Q: What surface does this minibinder cover on its target, a bacterial DUF4365 domain-containing protein?

Target: MATGRSTKLTGAIGEFLVSAELCRRGLLSTPFSGNVPHYDIIASDDYGGHLVIQVKAINKLNWQFDASKYVEITMNGDQQILGDPAKEPYPNLYCVFVALGENSKTDRFFVFSWQELSDVIVAHHTAYLKKHGGIRPRAPKSTHCSISISELEQYEDQWDLILSAIELDNKNA

Starting binder: MRRRSSSRWSREEIIEYHLELLGVMIDAAIRQYRIARRSGSRLALRLFFYYLNFAFDFLFFFLRRLRRNR

A: The binder's two helices cover target strands bearing L28, I42, S44 and H50, with F32 alongside. Its N-terminal loop and first helix also meet the target's K87–P91 loop. All structures and binding effects here are computed, not measured.

Q: After Y50→F, F54→W and F61→Y in the second helix, how well does it bind?

A: Better, the prediction says. W54 keeps target L28, I42 and S44, adds F32 and hydrogen-bonds to S44. Y61 gains a hydrogen bond to target D169, while F50 loses target T30. Aromatics with polar groups may suit these spots, though no substitution is isolated. This design becomes the template, the best so far, on which further substitutions are made.

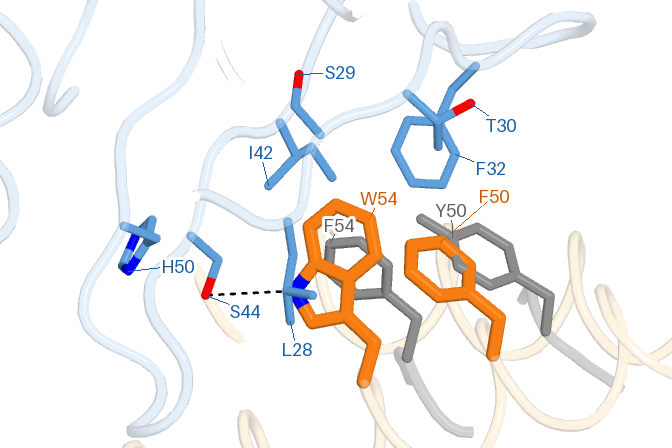
F54→W and Y50→F near target L28, F32, I42 and S44, with old side chains gray, new ones orange and target residues blue. Dashes in these pictures mark polar contacts in a single prediction; only those that persist from model to model count as bonds in the text.

Q: What do R4→F, W9→Y, V24→T and Q32→E do to the interaction?

A: They are predicted to tighten it, and all carry forward. In the binder's loop, F4 meets target N92 where arginine had no steady partner, and Y9 touches fewer residues than tryptophan but hydrogen-bonds to target E88's backbone. In the first helix, T24 trades some packing for a hydrogen bond to target Y39, and position 32 stays out of contact. The credit cannot be divided.

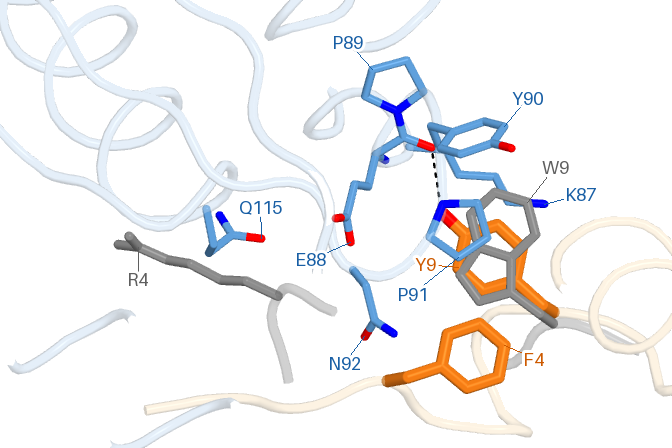
W9→Y and R4→F beside target K87 through N92.

Q: Do M1→Q, Y17→Q, F58→D and R68→P strengthen the binder's hold?

A: No, predicted binding gets far weaker, with no reliable placement on the target. In the template, first-helix Y17 lies against target H50, Y90 and P91, second-helix F58 against H50, and R68 against the target's C-terminus; M1 is unengaged. Losing two rings around target H50 could be responsible, as could proline in a helix.

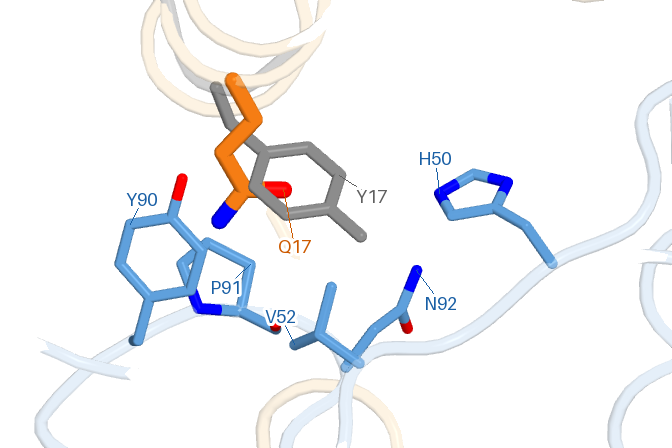
Y17→Q, laid onto the template's pose, near target H50, Y90 and P91.

Q: Relative to the template, is the design with M1→L, R8→N and W54→K tighter or looser?

A: Far looser in the model, which cannot settle on a pose. Binder M1 has no steady contact to lose, while loop residue R8 hydrogen-bonds to target K87 and Q115. W54→K is my main suspect, since it offers a charge to the greasy patch of target L28, F32 and I42.

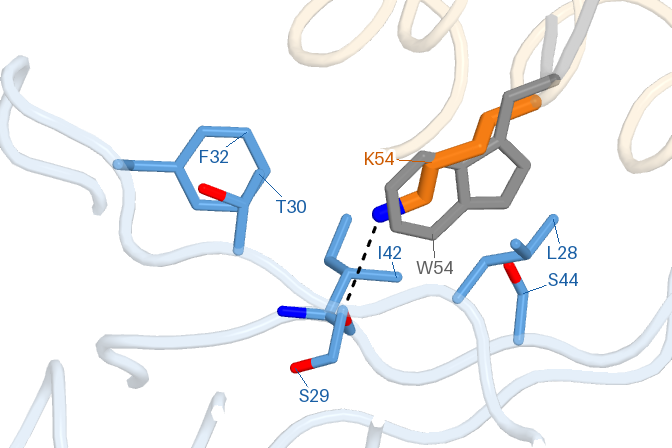
W54→K near target L28, F32, I42 and S44.

Q: Do F50→P and D57→T leave binding unchanged?

A: No, computed binding goes down. Binder position 50 loses target L28, and proline may distort the second helix. T57, like the aspartate before it, only grazes target D46. The template stays.

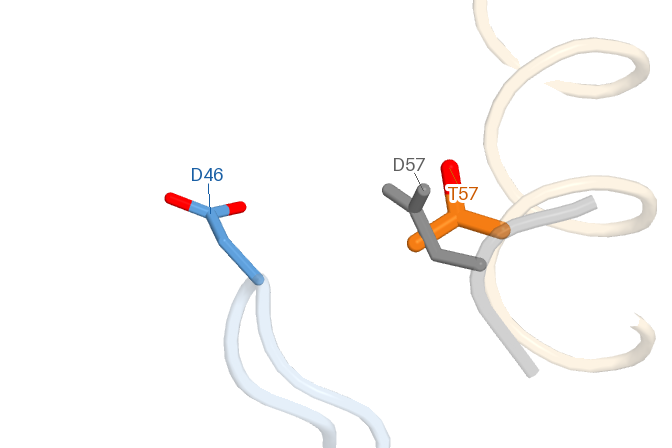
D57→T beside target D46.

Q: Verdict on M25→I and D57→N?

A: Beneficial, by prediction, and both join the template. Binder I25 only brushes target I42, where methionine packed, but N57 hydrogen-bonds to target D46's backbone. A neutral amide plausibly suits this acidic neighbor better than aspartate does, though the two substitutions are not separated.

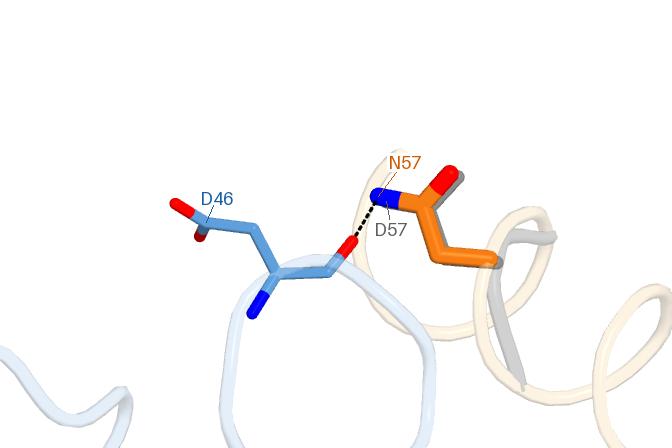
D57→N beside target D46.

Q: How well does it bind after Y17→F and W54→F?

A: Probably far less well. Without the hydroxyl, binder position 17 loses its hydrogen bonds to target H50 and N92. F54 keeps target I42 and S44 but no longer reaches L28 or F32. Either loss could matter, so being aromatic is apparently insufficient at one or both positions.

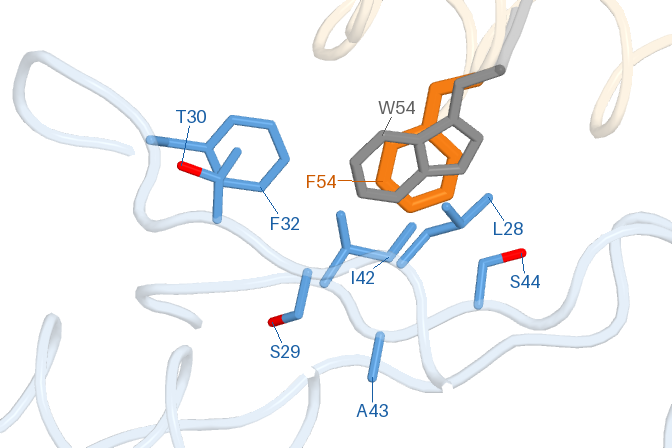
W54→F near target L28, F32, I42 and S44.

Q: Say what E20→K, L21→V and Y61→I do to the interaction.

A: They loosen it greatly in the prediction. In the first helix, K20 lacks glutamate's hydrogen bonds to target Y39 and Y90, and the shorter V21 keeps target I42 but loses Y39 and V52. I61 gives up target H50 and the hydrogen bond to D169. Each removes contacts, so the blame cannot be assigned.

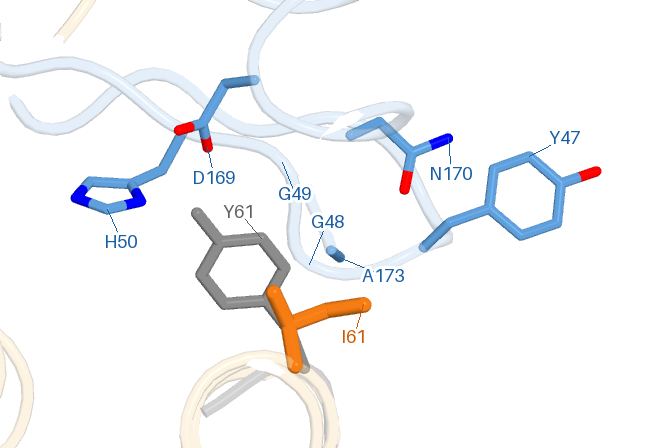
Y61→I near target G48, H50 and D169.

Q: Do R3→Y and F58→L strengthen its grip?

A: No, modelled binding gets weaker. In the binder's loop, Y3 rests against target N92 but loses arginine's hydrogen bonds and its salt bridge to D169. L58 still touches target H50. The lost charge is the more visible explanation, although a smaller side chain at 58 may contribute.

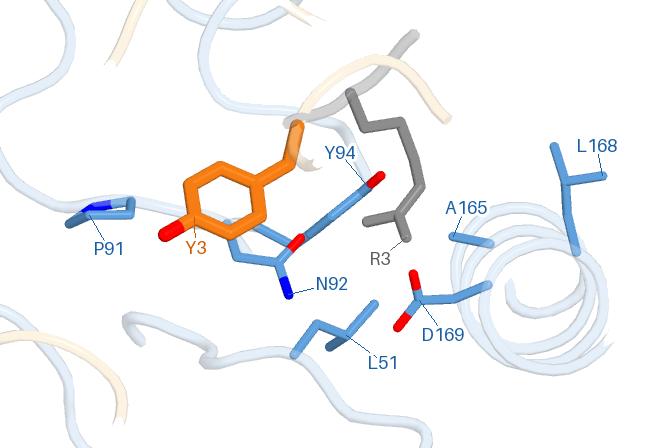
R3→Y near target N92, A165 and D169.

Q: With Y17→L and N57→F, is the binder tighter or looser than the template?

A: Far looser, as predicted, and no trustworthy pose emerges. Neither new side chain can hydrogen-bond as binder Y17 does to target H50 and N92, or N57 to the D46 backbone. Purely hydrophobic groups seem ill suited to at least one of these sites.

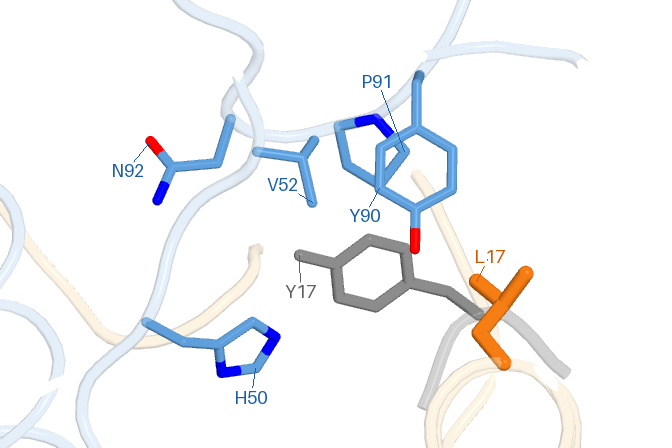
Y17→L near target H50, Y90, P91 and N92.

Q: Does W54→M alone leave binding unchanged?

A: No, predicted binding falls sharply, and here one substitution is responsible. Binder M54 still touches target L28 and I42 but loses F32 and S44. Methionine is hydrophobic too, so the patch probably needs the broad, rigid face of tryptophan.

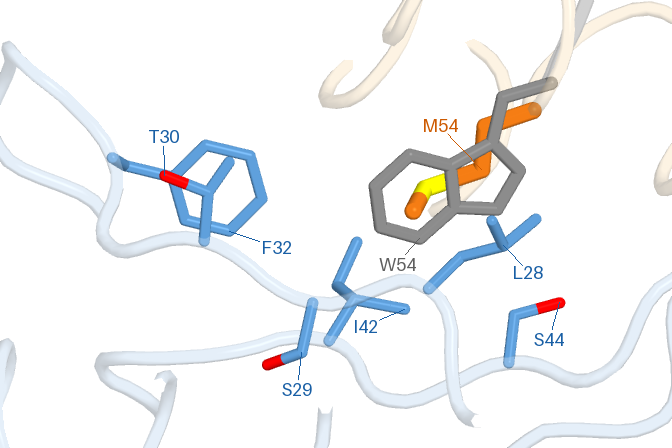
W54→M near target L28, F32, I42 and S44.

Q: What is the verdict on I14→N?

A: The prediction calls it beneficial, and it enters the template. Neither side chain at this first-helix position steadily touches the target, so direct contacts do not explain the gain. The effect may be indirect: the binder's loop rearranges, with R2 gaining target V111, E116 and L161 while F4 leaves P91.

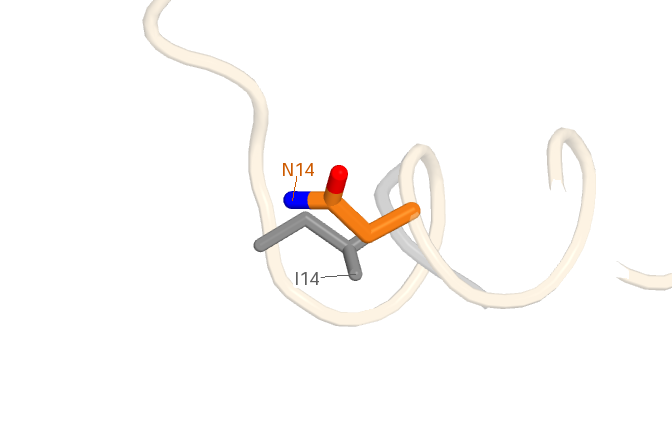
I14→N, with no target residue close enough to be drawn.

Q: After F4→R, W54→F, N57→D and Y61→F, how does it bind?

A: Probably far worse, with no dependable pose. All four restore starting residues. In the template, binder F4 now lies on the target helix at L161, S164, A165 and L168, W54 spans the strand patch, and N57 and Y61 hydrogen-bond to target D46 and D169. Those interactions are all put at risk together.

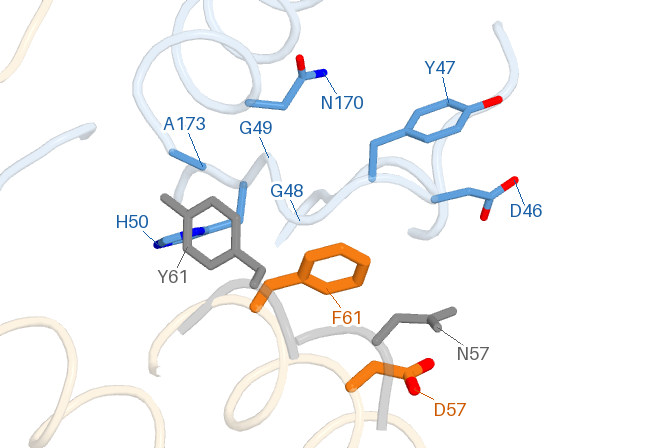
Y61→F and N57→D near target D46, G48 and H50.

Q: What happens to the interaction with S6→H and W54→H?

A: It is expected to loosen greatly. Binder H6, in the loop, packs against target Q115, which serine only skims. H54 hydrogen-bonds to target S44 and keeps I42, but loses L28, T30 and F32. That suggests the hydrogen bond cannot replace tryptophan's coverage, though H6 may share the blame.

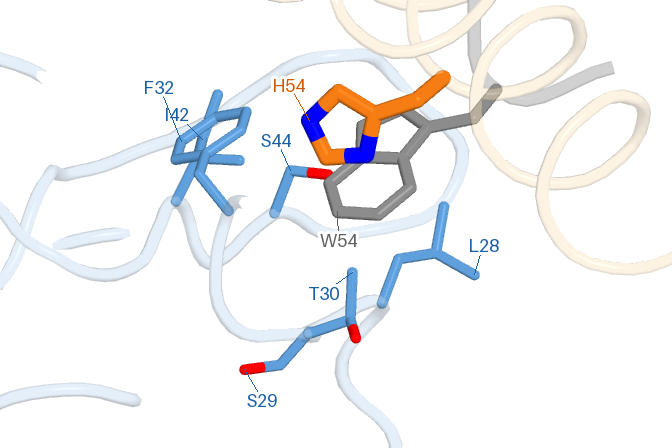
W54→H near target L28, T30, F32, I42 and S44.

Q: Do S7→M, Y17→F and R68→Y strengthen binding?

A: No, it becomes far weaker in the model. Binder F17 retains packing on target H50, Y90 and P91 but loses the H50 hydrogen bond. M7 forfeits serine's hydrogen bond to target E88, and Y68 loses target A173. The hydroxyls at 7 and 17 may matter, but neither is tested alone.

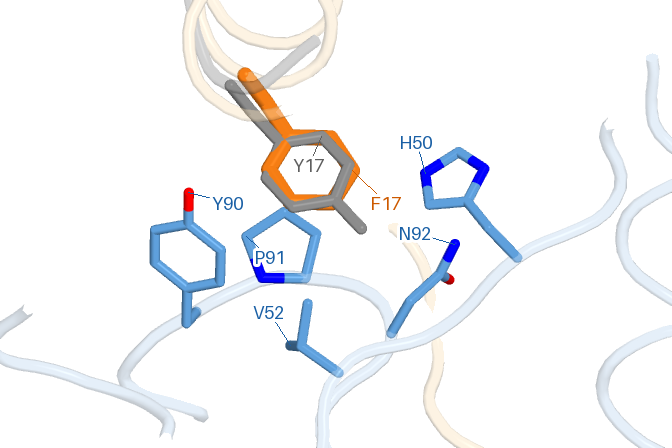
Y17→F near target H50, Y90 and P91.

Q: Is the design with F4→Y, H18→F, Y61→W and R68→M tighter or looser?

A: Far looser by prediction, and the pose shifts. Binder Y4 leaves the target helix for H50 and N92, and first-helix F18 presses on H50, which histidine scarcely touches. W61 loses the hydrogen bond to target D169, while M68 keeps A173. Crowding around target H50 might contribute, but the shift obscures individual effects.

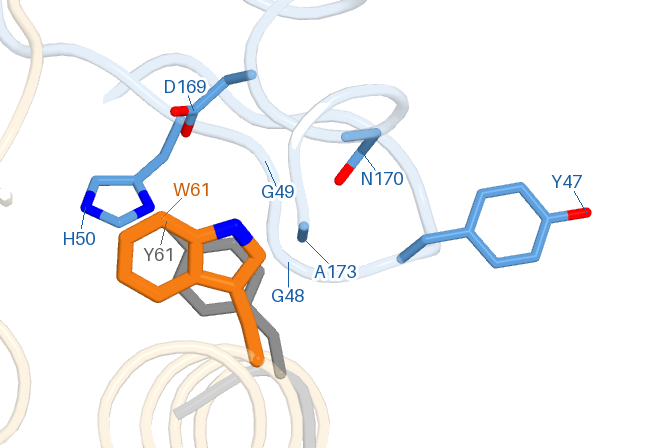
Y61→W near target G48, H50 and D169.

Q: Is binding unchanged by F4→M and R8→D?

A: No, computed binding drops steeply. Binder M4 abandons the target's L161–L168 surface and only grazes N92 and D169. D8 loses the backbone hydrogen bond to target K87, and binder R2 loses its salt bridge to E116. The loop seems to come unseated, perhaps through the missing ring or a new negative charge near target E88.

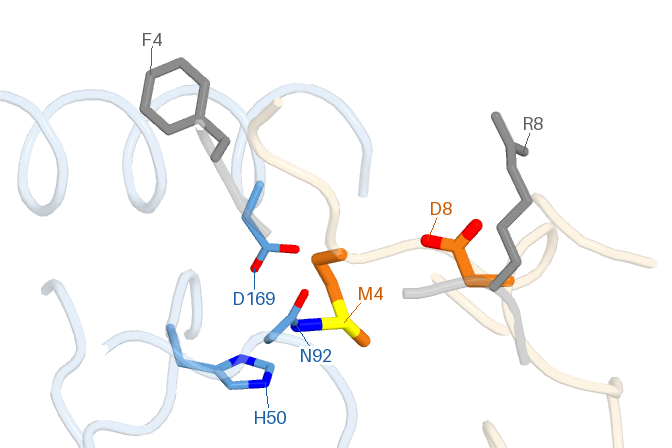
F4→M and R8→D near target H50, N92 and D169, with the old binder laid onto the new pose.

Q: Which design is best overall?

A: The template as it stands after I14→N. It is predicted to bind far better than the starting design, with a confidently modelled interface.

Final binder: MRRFSSSRYSREENIEYHLELLGTIIDAAIREYRIARRSGSRLALRLFFFYLNWAFNFLFYFLRRLRRNR

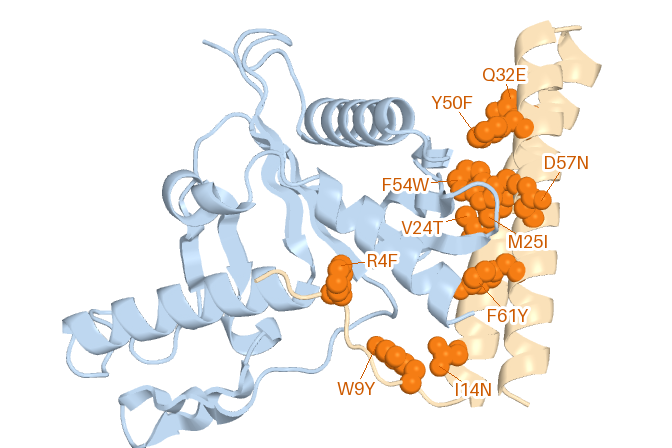
The final complex, with target pale blue, binder pale orange, and side chains that differ from the start as orange spheres.

Q: What does this target want from a binder?

A: The predictions most clearly favor tryptophan at binder position 54, covering target L28, T30, F32, I42 and S44. Every design that replaces it is predicted to bind far worse.

Other contact preferences come from grouped substitutions and are less certain. They favor tyrosines at binder 17 and 61, which combine packing with hydrogen bonds to target H50 and D169, and a neutral amide at 57 beside target D46. Binder L21 supplies hydrophobic packing, and E20 accepts hydrogen bonds from target Y39 and Y90. In the binder's loop, they favor phenylalanine at 4 against the target helix, S7 beside target E88, and arginines at 2 and 3 near acidic E116 and D119. Away from the interface, asparagine at 14 is favored over isoleucine on its own.

The predictions argue against smaller or charged side chains at 54, losing the tyrosine hydroxyls at 17 and 61, stripping arginines 3 and 8 from the loop, and putting proline in the second helix.